Researcher: The target is catechol 2,3-dioxygenase from an unclassified Candidatus Kentron.

Target sequence: MSTRPRFEFLHSGISVTDIERTLDWYTRHFGFKVMRQFEKEELEIKGAVLELDGFTLEVLAPFEPKVREKTQGPLSHHLRNTGTNHLALATDDIVECFERFQREGIEIVSPLLDGRLFFCKDPDQTLIEIKQK

Starting minibinder: SERREEAEELVEAAEVLRDRIEEMEEEGADEEEIEKVKNKFYLSMARLHRLFREAKKEGDYELAIDILEAMKEVAPGYQMRKYIEEDLEDVRAQ

Co-folded model of the target and the binder:
Amino acid sequence: MSTRPRFEFLHSGISVTDIERTLDWYTRHFGFKVMRQFEKEELEIKGAVLELDGFTLEVLAPFEPKVREKTQGPLSHHLRNTGTNHLALATDDIVECFERFQREGIEIVSPLLDGRLFFCKDPDQTLIEIKQK
Amino acid sequence: SERREEAEELVEAAEVLRDRIEEMEEEGADEEEIEKVKNKFYLSMARLHRLFREAKKEGDYELAIDILEAMKEVAPGYQMRKYIEEDLEDVRAQ
């Protein structure tokens, strides 16, 4: 038998245009906690680490972000973007979540599919799946 | 009970919405208008499922089963009915 290095998942990362806006957005809408902020001038970025229930999200804000073209149309168009396509979060009350997000003006890009999930977007077009636990 | 009455009202609303969607599709109605009605239908089904979860959590398995069976009668497609059948199997094992 061969032995191989073991791995543990640590975090996923997103790139954003405005770090303060992103931190406020994820804190207000999902309850992430800001664990730390940093800057790495040699990489020309600001960064932050957010946490929710043991899940870690790394936020990077390049000094000169490359803004991608806005995706429009049905969910199928948004799912065609290659790379890390979306984050997924589970909620204990998807009905309340869906209605609250509508009232708060969050960009919702799908209906409440099968009554169990929907997709929305953060301010920089990161696609987020919200699913009933 | 209050939960049963709410479930019955949601089932009736879902039935009306399902039938309206079918009519709109047959008539070739505007896709945007059809999507508005579909969203109301899905929300009704999600609210029914929430009542099911509440009934199950409280041990009211008769009501939980009744809600799921009513949802199954209204469900328009295979995938939604399959999810409902899985929930029925789980709650009936209680």

Modeller: Every structure and binding outcome here comes from computation, not measurement.

Researcher: The starting design is our reference. Which way does predicted binding move with the binder swaps L43I/R53S?

Modeller: Sharply downward. In the reference, the binder's L43 on helix 2 grazes the target's V95, E99 and L112, while R53 lies against the target's Q132 and hydrogen-bonds to it. The variant has no reliable placement on the target. Serine may be too short to reach Q132, and branched isoleucine may fit differently, but their effects can't be separated. The reference stays.

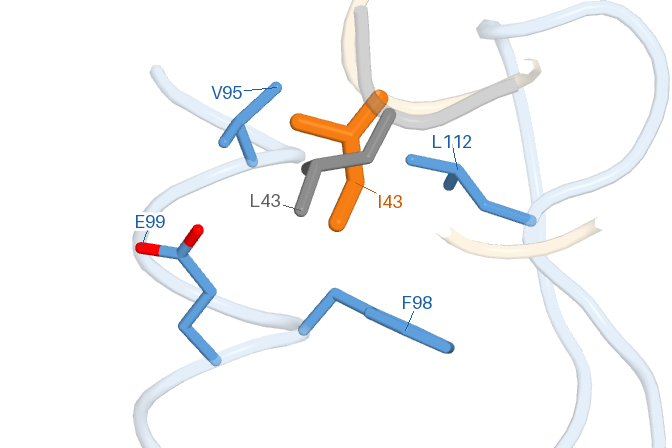
L43I near the target's V95, F98, E99 and L112, with the old side chain gray, the new one orange and target residues blue. The close-ups each come from a single predicted structure, whose polar contacts are dashed; some don't hold up in repeat predictions, and the text doesn't count them.

Researcher: Does M80N/Y83D leave predicted affinity intact?

Modeller: No, it drops. On the binder's helix 4, M80 rests against the target's D114 and Y83 against its R116. Shorter, more polar side chains plausibly cover that loop less well, though the variant's position is too uncertain to show new contacts. We leave both swaps behind.

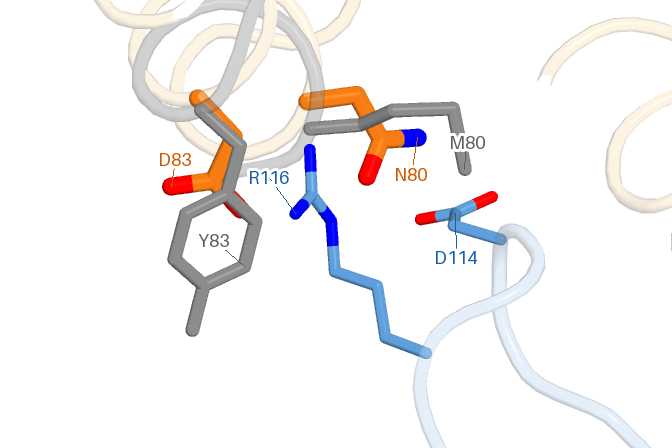
Y83D and M80N beside the target's D114 and R116.

Researcher: If we make S44T/R50K, do we lose predicted affinity?

Modeller: No, we gain it. Both sit on helix 2, where position 44 has no consistent target contact before or after. R50 forms a salt bridge with the target's D93 and leans on V95. K50 does both and also nestles against D93. Lysine's slimmer tip may fit better, although S44T could contribute indirectly. This becomes the reference.

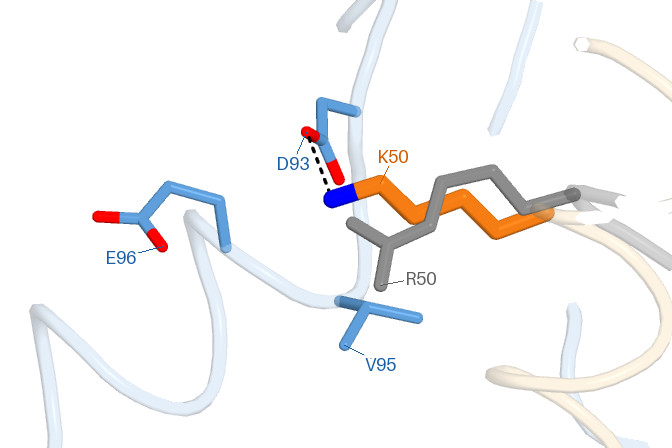
R50K with the target's D93, V95 and E96.

Researcher: What verdict do the predictions give H49N/M80N?

Modeller: Unfavourable; modelled binding goes down. In this reference, H49 on helix 2 only brushes the target's R116, and N49 brushes G115 and R116. N80 retains just a trace of methionine's contact with D114, and the binder's Y42 loses its packing there too. Thinner coverage of D114 may be the cost. Neither swap is kept.

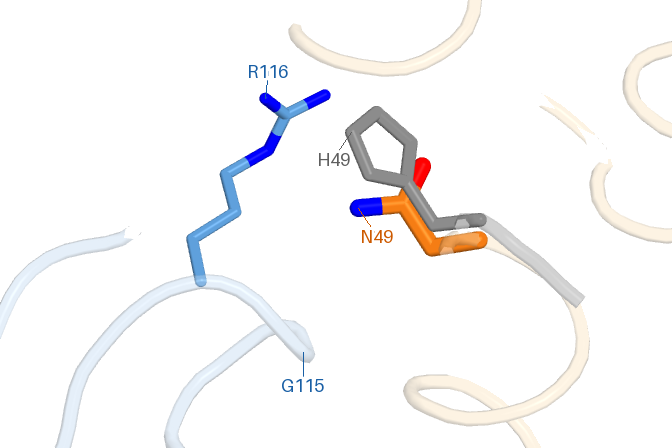
H49N near the target's G115 and R116.

Researcher: On this reference, does M80N/Y83D make the modelled association less stable?

Modeller: Yes, it becomes less stable. N80 still meets the target's D114. Y83 covers both D114 and R116, whereas D83 engages only R116, through packing, a salt bridge and a hydrogen bond involving the backbone. The binder's Y42 again loses D114. The new charge pair apparently can't make up for the lost coverage, so the reference holds.

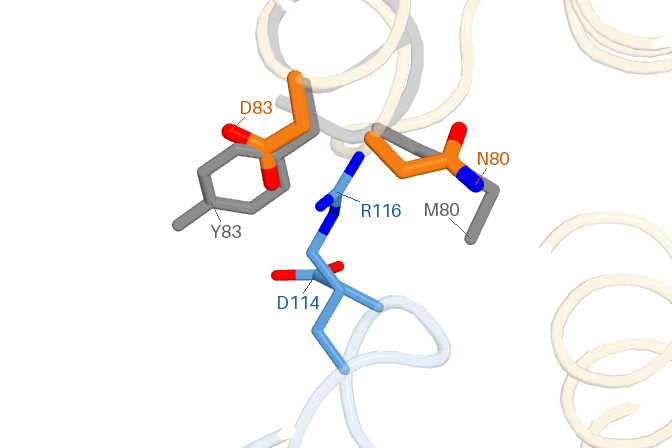
Y83D and M80N shown against the target's D114 and R116.

Researcher: For N39A, what is the direction of any predicted change?

Modeller: Upward: computed binding improves. N39 on helix 2 sits against the target's P111. Alanine hardly reaches that proline, but the binder's Y42 now settles onto it. An aromatic ring suits proline's nonpolar surface, and the smaller neighbour may give it room. Alanine also favours a helix. We carry N39A forward.

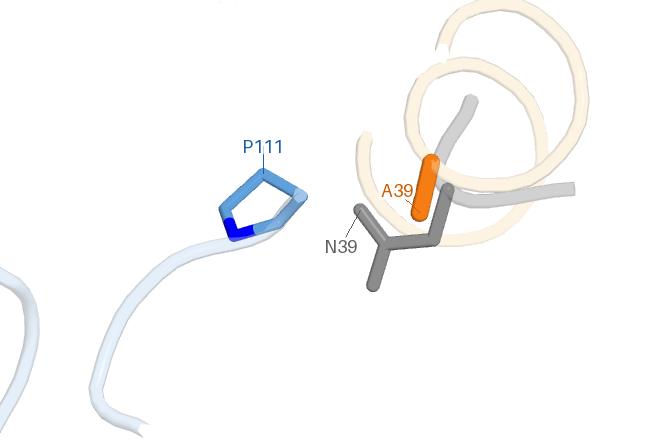
N39A next to the target's P111.

Researcher: Is predicted affinity preserved with K36E/A39R/H49N?

Modeller: No, it falls steeply, and no dependable bound arrangement emerges. All three lie on helix 2. In the reference, K36 has no stable target contact, A39 skims the target's P111, and H49 now packs and hydrogen-bonds with R116. A bulky arginine might crowd the P111 area, but the charge reversal at 36 or the loss of histidine could also matter. The reference is unchanged.

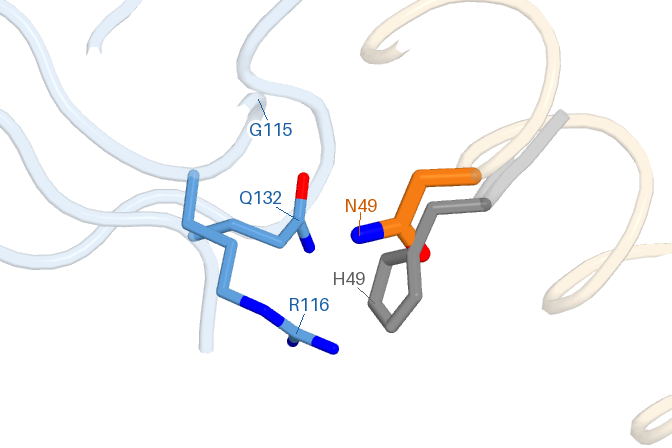
H49N among the target's G115, R116 and Q132.

Researcher: Would A39M/L43V/R47Q cost us predicted affinity?

Modeller: Yes, a great deal. Along helix 2 of the reference, A39 lightly touches the target's P111 and L43 its E99 and L112, while R47 lies on V95 and forms a salt bridge with E99. Glutamine lacks the charge for that bridge, methionine adds bulk and valine shortens the reach. With no trustworthy placement for the variant, these remain possible causes. We keep none of them.

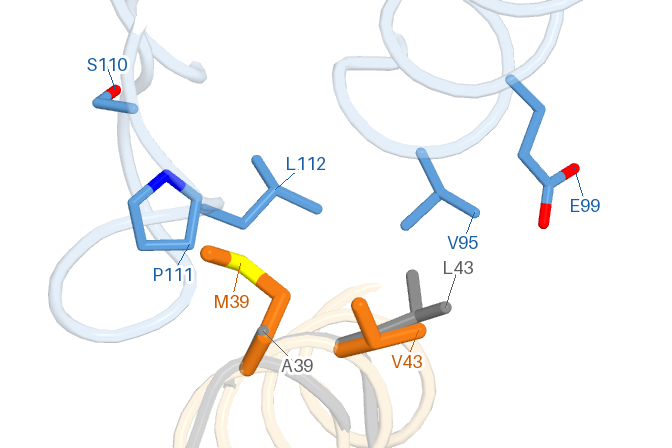
A39M and L43V, laid onto the earlier design's pose, with the target's V95, E99, S110, P111 and L112.

Researcher: How do the predictions judge E5R/H49N/M71E?

Modeller: Favourably; modelled binding goes up. Position 5 on helix 1 makes no lasting target contact either way. N49 stays against the target's R116 but gives up histidine's hydrogen bond. On helix 3, M71 has no regular partner on the target, whereas E71 forms a salt bridge with R116. That added charge pairing is a plausible source of the gain, though it isn't tested alone. All three swaps enter the reference.

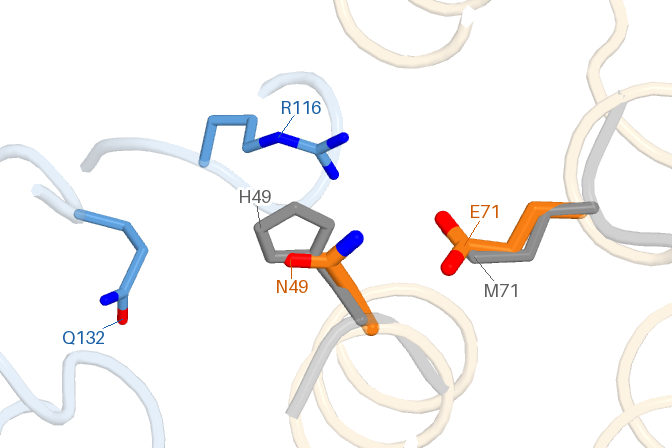
H49N and M71E with the target's R116 and Q132.

Researcher: Does E58A destabilise the predicted complex?

Modeller: No, stability is about the same. Neither glutamate nor alanine at this helix 2 position holds a contact with the target, which probably explains why the charge is dispensable. The reference keeps E58.

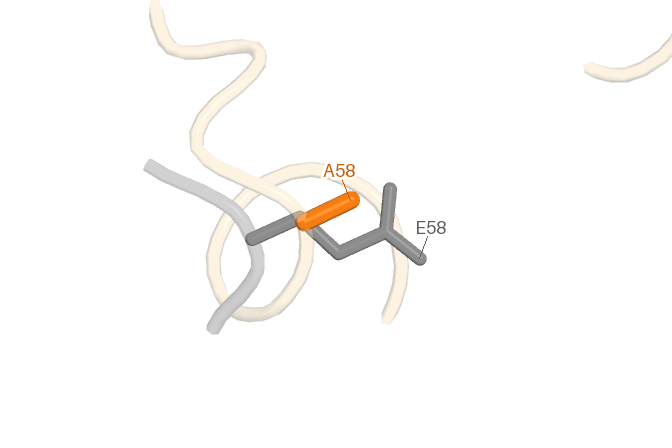
E58A, with no target residue close enough to be drawn.

Researcher: Which way does E33D shift computed binding?

Modeller: There is no clear shift. The swap shortens a helix 2 side chain while keeping its negative charge, and neither version engages the target consistently. We stay with E33.

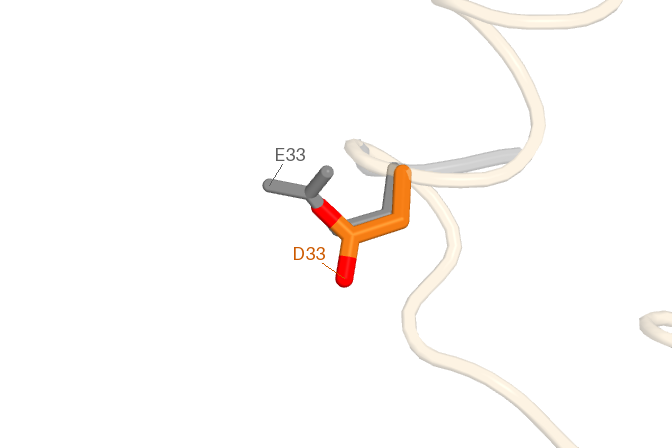
E33D, with no target residue near enough to appear.

Researcher: Does predicted affinity hold up under A39D/A46Y/Y83H?

Modeller: No, it drops a long way. In the reference, A39 grazes the target's P111, A46 on helix 2 fits against G115, and Y83 spans D114, R116 and K131. The variant can't be placed with confidence. Glycine lets a helix approach closely, so tyrosine at 46 may be too large. Aspartate also brings charge beside the proline, and histidine shrinks the ring at 83. The blame can't be divided, and the reference stands.

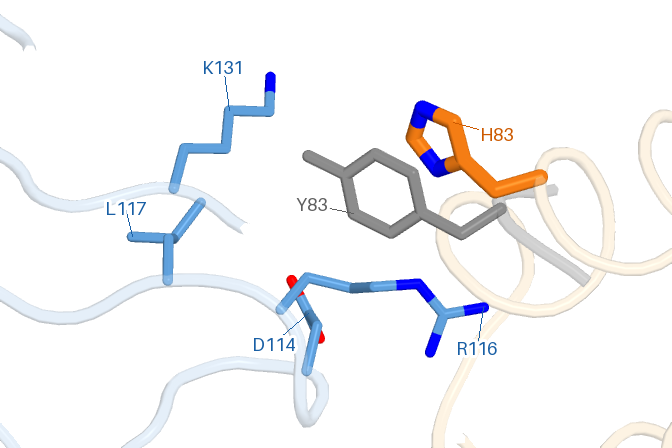
Y83H, laid onto the earlier design's pose, with the target's D114, R116, L117 and K131.

Researcher: If we make R47M/Y83F, is any predicted affinity lost?

Modeller: Yes, it falls. M47 keeps arginine's contact with the target's V95 but loses the salt bridge to E99. F83 still covers D114 and R116 but, without tyrosine's hydroxyl, no longer reaches K131. Both swaps preserve nonpolar bulk while removing a polar tip, which suggests that at least one of those tips matters. Neither is adopted.

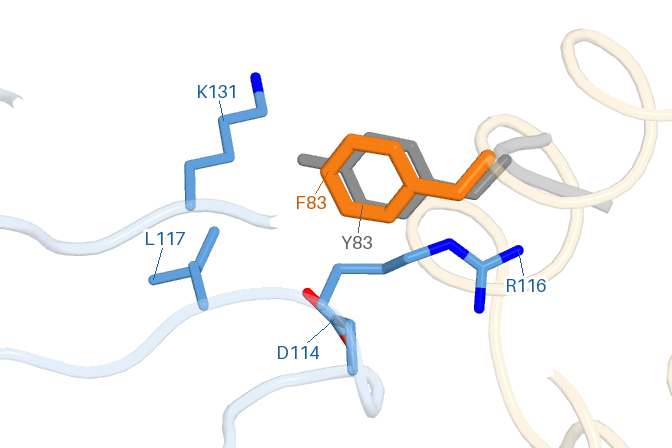
Y83F with the target's D114, R116, L117 and K131.

Researcher: What is the predicted verdict on Q79K/D87N?

Modeller: Strongly unfavourable; modelled binding goes far down. Both are on helix 4. Q79 rests on the target's D114, and K79 forms a salt bridge there. However, neutral N87 loses aspartate's bridge to R116. The binder's E71 loses its own bridge to R116, and Y42 comes away from P111 and L113. The new charge pair seems to be outweighed by that wider loosening. We retain the reference.

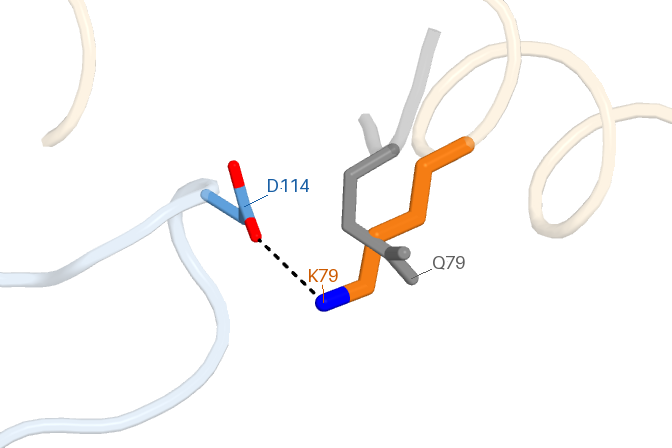
Q79K beside the target's D114.

Researcher: Is the computed association less stable with E71Q/M80A/Y83H?

Modeller: Yes, much less. Q71 gives up the salt bridge to the target's R116, and A80 no longer reaches D114. H83 keeps R116 but loses D114 and K131, while the binder's Y42 slips off L113. Removing charge and bulk together probably weakens the hold around this loop, with no single swap shown to be responsible. All are set aside.

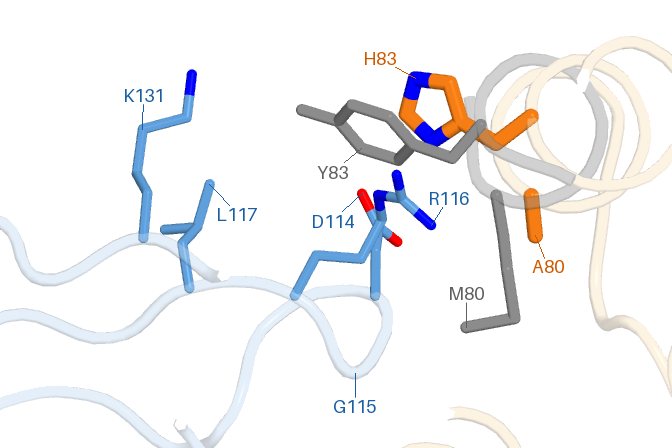
Y83H and M80A with the target's D114, G115, R116, L117 and K131.

Researcher: In which direction does A46D/I84N/D87E take predicted binding?

Modeller: Steeply downward, with no convincing bound arrangement. In the reference, A46 sits on the target's G115, I84 on helix 4 brushes R116, and D87 bridges to R116. Aspartate at 46 would push a negative charge into a close contact near D114. Asparagine at 84 might disturb the binder's own packing, and glutamate at 87 keeps the charge but alters its reach. Any could contribute, and the reference remains.

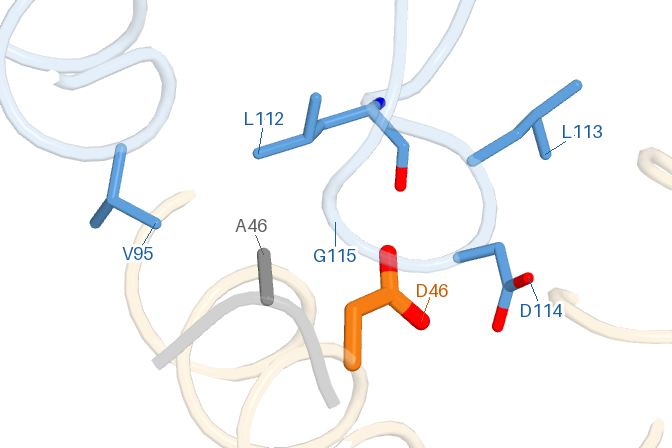
A46D with the target's V95, L112, L113, D114 and G115.

Researcher: Does Y83D on its own leave predicted affinity intact?

Modeller: No, it drops heavily. Tyrosine lies across the target's D114, R116 and K131. Aspartate packs only against R116 and puts its negative charge close to that of D114. The binder's Y42 also loses P111 and L113. This swap isolates position 83, and lost ring coverage, perhaps compounded by repulsion, is the likely explanation. Y83 stays.

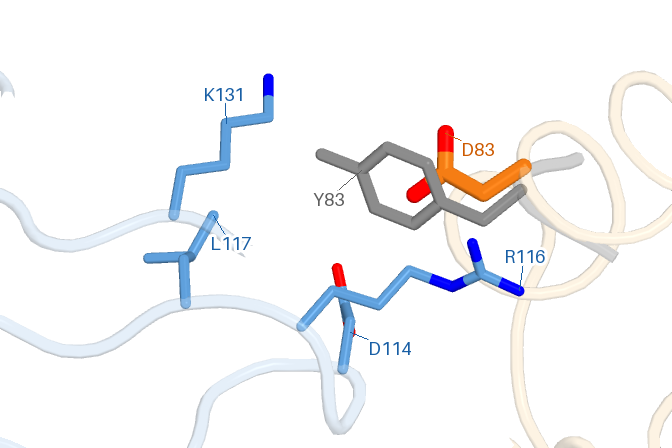
Y83D near the target's D114, R116, L117 and K131.

Researcher: Do we give up predicted affinity with E12R?

Modeller: No, it is essentially kept. Position 12 on helix 1 has no persistent target contact with either charge, so the reversal seems to matter little. The reference keeps E12.

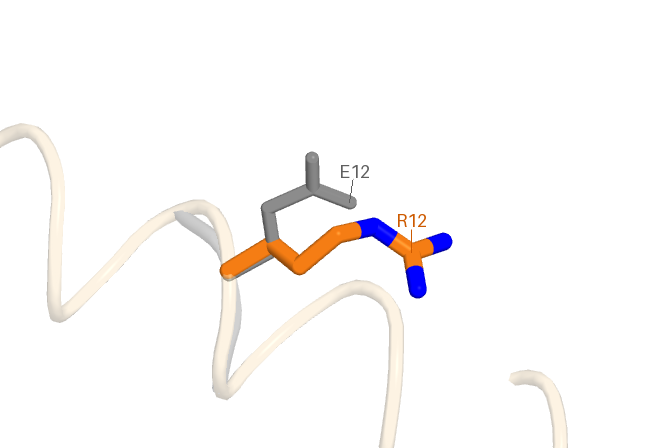
E12R, with no target residue within drawing range.

Researcher: Which design comes out best overall?

Modeller: The current reference, carrying E5R/N39A/S44T/H49N/R50K/M71E. It is predicted to bind far better than the start, and its interface is modelled with confidence.

Final sequence: SERRREAEELVEAAEVLRDRIEEMEEEGADEEEIEKVKAKFYLTMARLNKLFREAKKEGDYELAIDILEAEKEVAPGYQMRKYIEEDLEDVRAQ

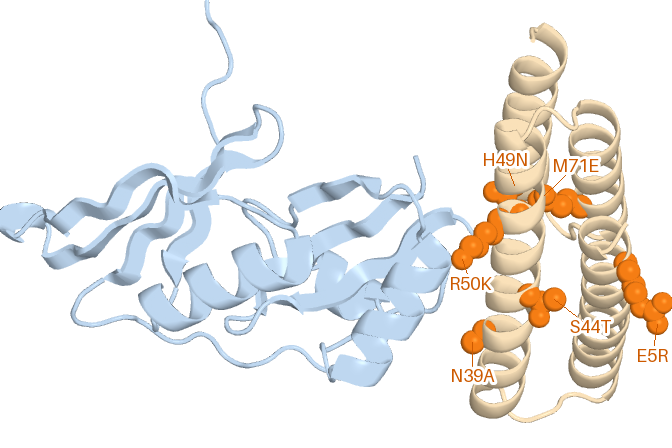
The whole final complex, with the target pale blue, the binder pale orange and side chains that differ from the start as orange spheres.

Researcher: What does this target want from a binder?

Modeller: The predictions favour broad coverage of the target's loop from P111 to G115, with acidic partners for the adjoining R116. The binder's aromatic Y42 lies along P111 through D114, and small alanines suit 39 and 46. Q79 and M80 cover D114, and tyrosine at 83 spans D114, R116 and K131. E71 and D87 supply the negative charges for R116, with N49 packed alongside.

The predicted interface also uses long, positive binder side chains: R47 for the target's E99 and K50 for D93, both lying against V95, and R53 hydrogen-bonding to Q132.

The clearest thing to avoid is aspartate in place of Y83. Evidence from combined swaps also argues against bulk or charge at 39 and 46, shortening 43, 53 or 80, and neutralising 47, 71 or 87. The swaps at 12, 33 and 58, outside the interface, make little predicted difference.